User: My target is a transposase IS200-like domain-containing protein from the Parcubacteria group, possibly just one domain of it.

Target: MRFAPGEFYHIVNRGVDGKIVFPQRSDYERFLKGLHMFNSPRPCQLRDISSTEIRSQGERLVDVLSYCLMKDHTHLSMRAKSPQKASLFLQKIFIGYTMYFNTKYERRGVLFQGKAKAVPVKRGEHLDHLFRYIHLNPLDYIDRRWREHGVRNTASIRKAILEYPWSSMRAIIGEREDPILNHELLRQLVPPKKEFLQDLLSWVSGDPISVWDEWE

Starting minibinder: MRKDDDFNFFSDDDDDLFSSKIIQAFIKIYEAESKNGSTPKEKPIKFAAFLQFIDRFLQRAMEALAKGKKFDLKDYVKQFEEDLEELKKEQ

Where does it sit?

Model: The binder's opening loop runs along the target's A116–P120 stretch, while its helices cover a largely hydrophobic surface including target L88, I95 and M99. All structures and binding effects here are computed predictions, with no laboratory measurement behind them. Each mutant is compared with the incumbent, the best design so far.

User: What happens with D5->S, F10->A, Q24->N and A48->L in the binder?

Model: The modelled interface deteriorates sharply, and no reliable pose emerges. Binder F10 rests against target L90, Q91, F94 and A116, which alanine would struggle to reach, but any of these mutations could be responsible.

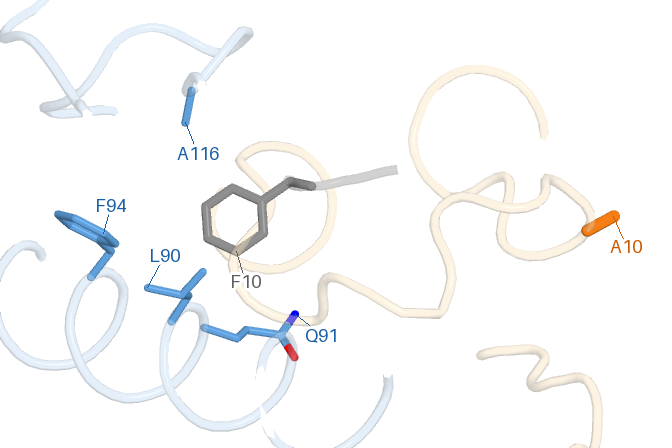
F10->A is laid onto the starting pose near target L90, Q91, F94 and A116, with the old side chain gray, the new orange and target residues blue. Each close-up shows one of several predicted models, with close polar atoms joined by dashes; the text follows the consensus of the predictions, so the two can differ.

User: And F7->L, F9->I and F26->L?

Model: The modelled interface deteriorates. Binder L7 keeps its backbone hydrogen bond to target A118 but gives up the ring's contacts with target M1, R2, F3 and Y9. Binder I9 loses target F3, N13 and K117, and L26 only grazes target I95. Reduced packing is a plausible cause, though no mutation is isolated.

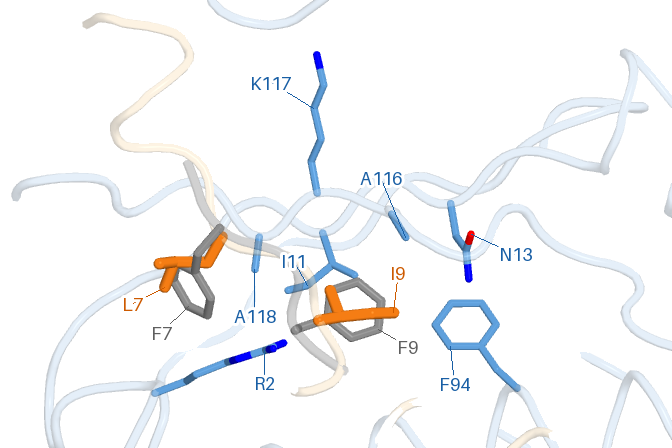
F9->I and F7->L appear with target R2, I11, F94, A116 and A118.

User: What about F9->I with Q59->V and M62->N?

Model: The modelled interface is essentially unchanged, so the starting design stays. Binder I9 still sits among target I11, L90 and F94. Valine at 59 drops a hydrogen bond to target P41's backbone, while asparagine at 62 makes one to target Q84's. Gains and losses may cancel.

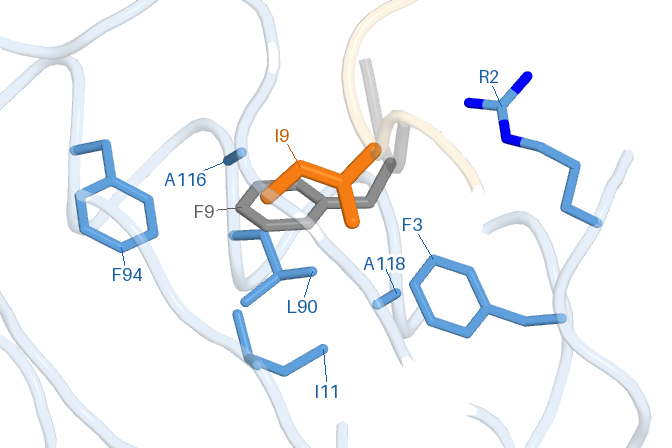
F9->I is shown among target F3, I11, L90, F94 and A116.

User: How do D4->E, D5->N, I23->L and R56->K fare?

Model: The modelled interface improves, making this mutant the incumbent. Binder N5 sheds a negative charge and reaches target M1 as well as P120. Binder L23 keeps target I95 but loses Q91, K56 stays against target P43, and E4 has no lasting contact. These small shifts don't clearly explain the gain.

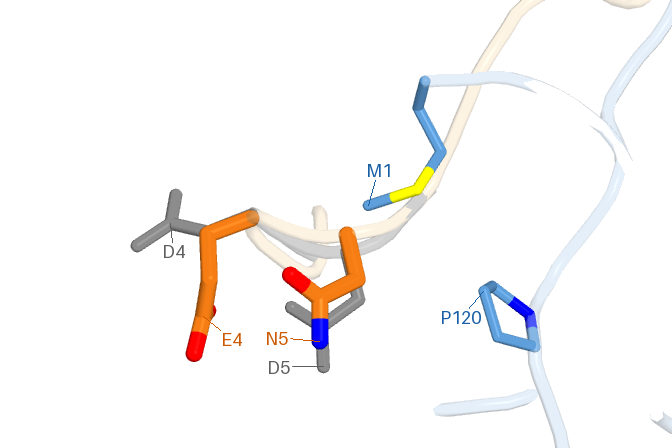
D5->N and D4->E are drawn with target M1 and P120.

User: What do D6->G, F18->L and I54->M do?

Model: Together they make the modelled interface deteriorate. Glycine at 6 loses the packing against target K117 and V119, and leucine at 18 trades target L88 for L90. Binder M54 gains packing on target F38, K92 and I95, but binder F9's backbone hydrogen bond to target A116 disappears. Flexible glycine may loosen the loop.

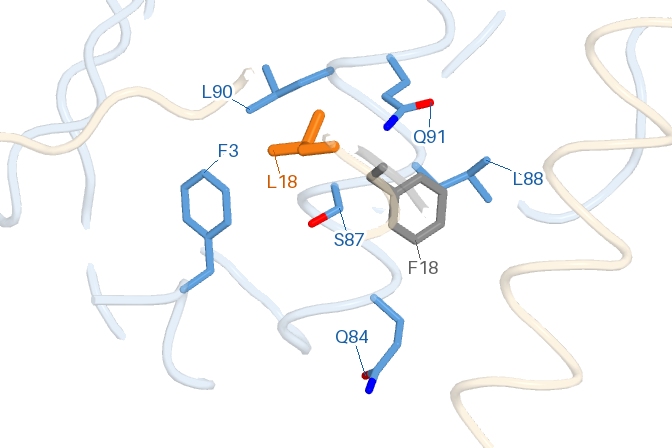
F18->L is shown beside target S87, L88, L90 and Q91.

User: How about M1->Y, Y30->H and A49->W?

Model: The modelled interface deteriorates badly, leaving no trustworthy pose. Binder Y30 lies against target M99 and hydrogen-bonds to T103, a reach the shorter histidine may lack. Binder M1 and A49 only brush target D213 and L46, respectively, but bulky rings there could also interfere.

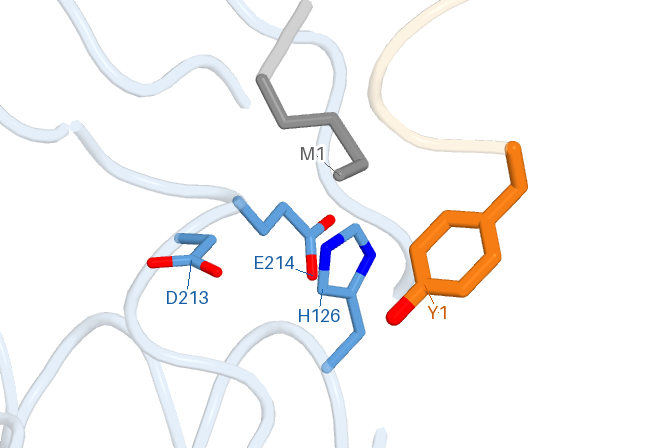
M1->Y is placed on the incumbent's pose near target H126, D213 and E214.

User: And D6->E, F10->Y and V77->M?

Model: This mutant takes over as incumbent, because the modelled interface improves. Binder E6 keeps target K117 and V119. The more polar tyrosine at 10 retains only target A116, leaving L90, Q91 and F94, and binder M77 makes no steady contact. Binder F7 gains target P120, but the contacts offer no clear explanation.

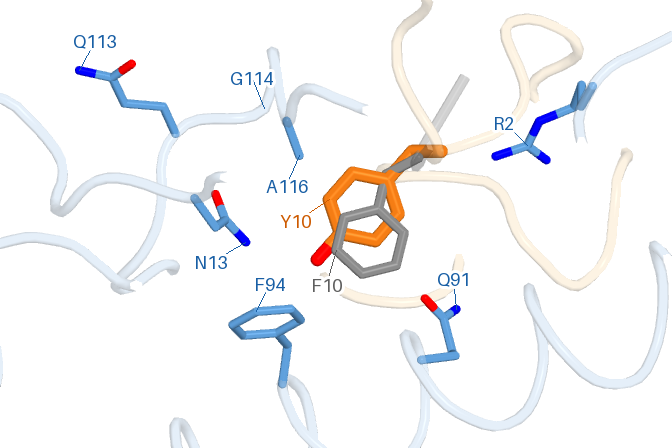
F10->Y appears with target Q91, F94, G114 and A116.

User: What comes of L17->Q and E63->S?

Model: The modelled interface deteriorates steeply, with no dependable pose. In the incumbent, binder L17 hydrogen-bonds to target Q91 through its backbone, and E63 hardly meets target P41. Neither contact explains the result, though leucine might help hold the loop's shape.

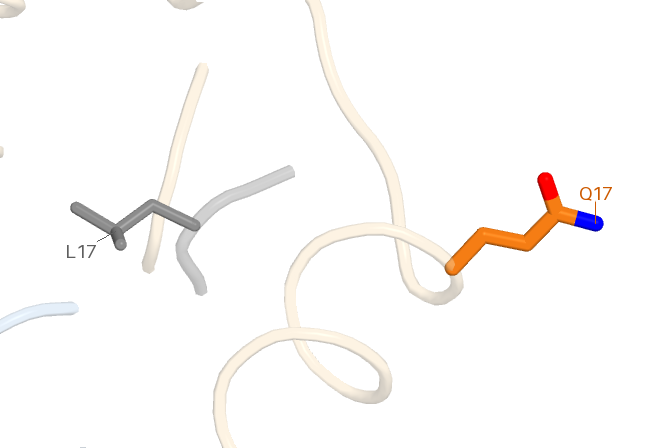
L17->Q is overlaid on the incumbent's pose, with no target residue near enough to draw.

User: What about E6->Q, N8->H and L17->E?

Model: Again the modelled interface deteriorates greatly, and the pose is uncertain. Binder E6 lies against target K117, so its charge may help. Binder N8 hydrogen-bonds to the backbone of target G114 and A116, a geometry histidine may not match. This mutant also makes position 17 polar, suggesting without proving that leucine matters there.

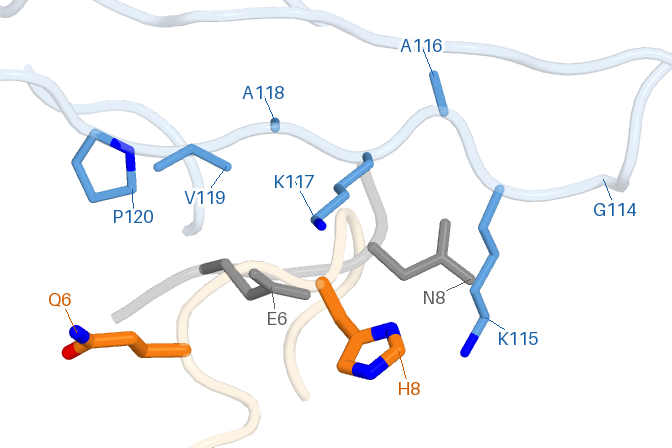
E6->Q and N8->H are shown along target G114 through P120.

User: And F9->I with Q59->V?

Model: The modelled interface improves, and both mutations enter the incumbent. Binder I9 keeps the hydrophobic pocket formed by target F3, I11, L90 and F94, plus its backbone bond to A116. Binder V59 gives up hydrogen bonds to the backbone of target S40 and R42 but stays against P41 and P43, whose nonpolar rings plausibly suit valine. The earlier neutral mutant with this pair also carried M62->N and had a different background.

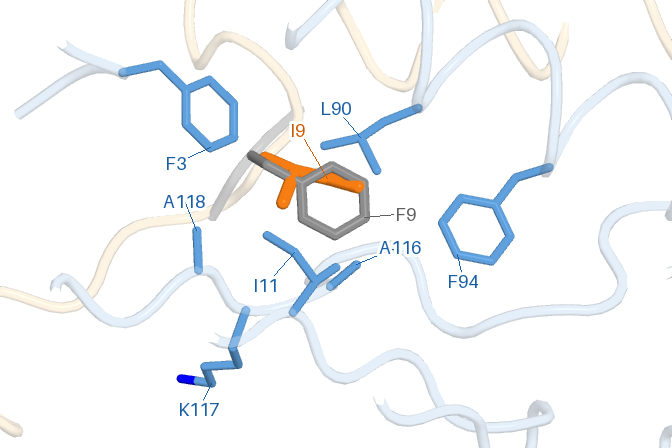
F9->I is drawn with target F3, I11, L90, F94 and A118.

User: What happens with L23->N, F26->M, L51->A and M62->Y?

Model: A large deterioration of the modelled interface follows. Binder N23 loses target I95, while A51 loses target F38 and M99 and scarcely reaches I49. Binder M26 adds target M99, and Y62 swaps target Q84 for S87 while keeping L88. Removing both leucines from a hydrophobic surface is the likeliest cost.

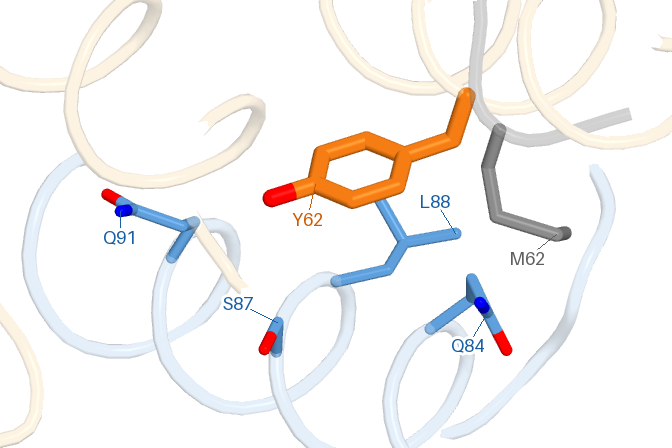
M62->Y appears beside target Q84, S87, L88 and Q91.

User: How do F50->Y and M62->F fare?

Model: The modelled interface improves, giving a new incumbent. Binder F62 keeps target Q84 and L88 and adds K85, while Y50 pulls back from target M99. Elsewhere, binder S19's backbone gains a hydrogen bond to target Q91. The ring at 62 may cover this patch better than methionine, though the mutations aren't separated.

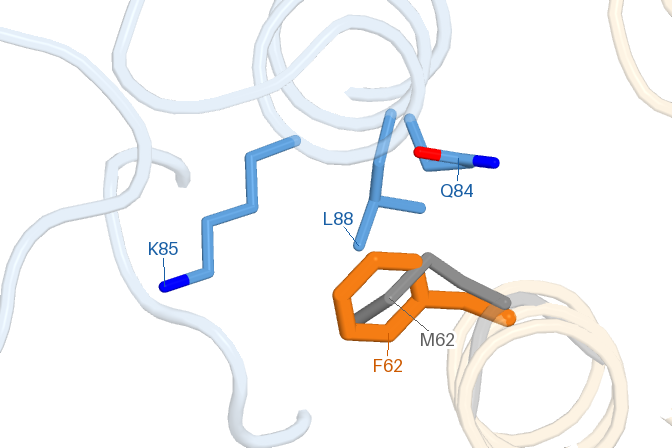
M62->F is shown with target Q84, K85 and L88.

User: What about Y50->F, Q52->M and L87->I?

Model: The modelled interface deteriorates heavily. Binder Q52 hydrogen-bonds to target C44's backbone, whereas methionine loses that bond and touches only target L46. Neither binder F50 nor I87 has a steady target contact.

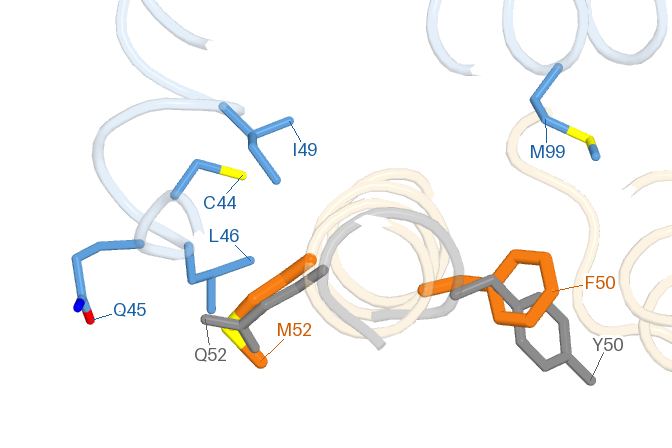
Q52->M and Y50->F are drawn with target C44, L46, I49 and M99.

User: And K28->E with Q52->M?

Model: Here too the modelled interface deteriorates sharply. Binder M52 now lies against target C44, Q45, L46 and I49, but the hydrogen bond is gone. Binder position 28 has no lasting target contact with either charge.

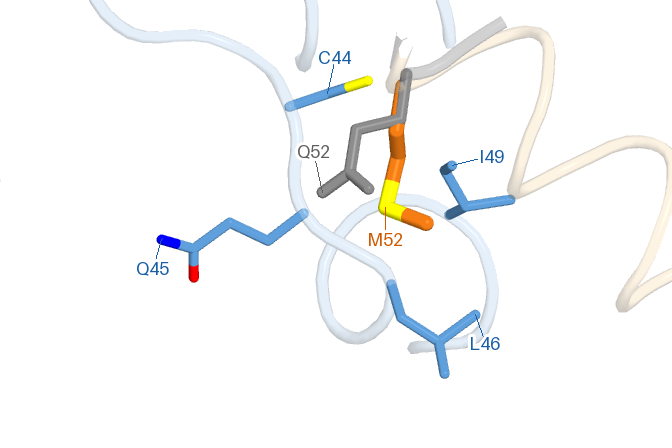
K28->E's companion mutation, Q52->M, appears with target C44, Q45, L46 and I49.

User: What does Q52->M do with K88->R?

Model: The deterioration of the modelled interface is again large. Binder M52 makes the same broad contacts without the bond, and position 88 has no steady contact before or after. Q52->M is common to all three mutants, so the likely lesson is that extra packing cannot replace glutamine's bond to the target backbone.

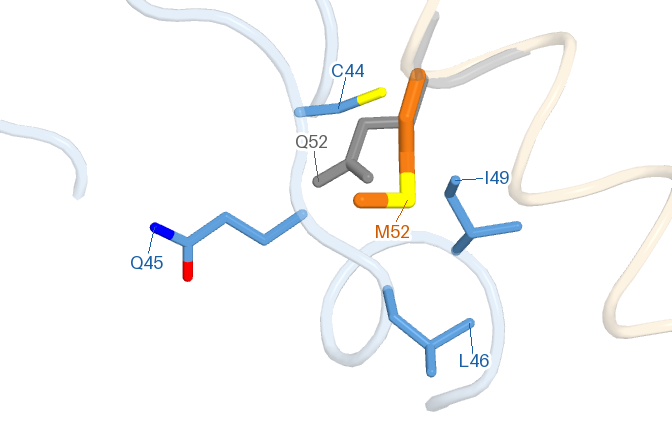
Q52->M is shown against target C44, Q45, L46 and I49.

User: Which design is best overall?

Model: The incumbent formed by adding F50->Y and M62->F. Its modelled interface is confident and greatly improved over the start. It also carries D4->E, D5->N, D6->E, F9->I, F10->Y, I23->L, R56->K, Q59->V and V77->M.

Final design: MRKENEFNIYSDDDDDLFSSKILQAFIKIYEAESKNGSTPKEKPIKFAAYLQFIDKFLVRAFEALAKGKKFDLKDYMKQFEEDLEELKKEQ

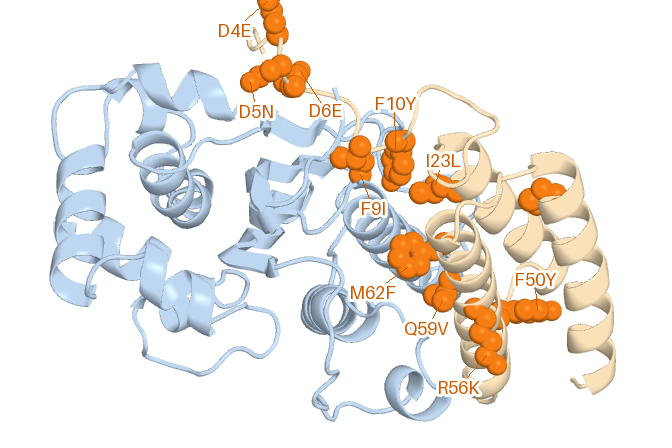
The final complex shows the target in pale blue, the binder in pale orange and side chains that differ from the start as orange spheres.

User: What does this target want from a binder?

Model: The predictions favor a loop whose backbone pairs with target A116 and A118, with an aromatic ring at binder 7 and a hydrophobic side chain such as isoleucine at 9. On the helices, they favor nonpolar side chains at binder 23 against target I95, at 51 against target F38 and I49, and at 59 against target P41 and P43. Phenylalanine at 62 appears to suit target L88.

The favored polar anchors are binder Q52 to target C44's backbone, D55 in a salt bridge with target K92, Y30 to target T103, and N8 to target G114's backbone, though D55 is never varied.

The clearest thing to avoid is methionine at 52. More tentatively, since these mutations come in groups, the predictions disfavor polar residues at 17 or 23, glycine at 6, alanine at 10 or 51, and smaller side chains at 7 or 30.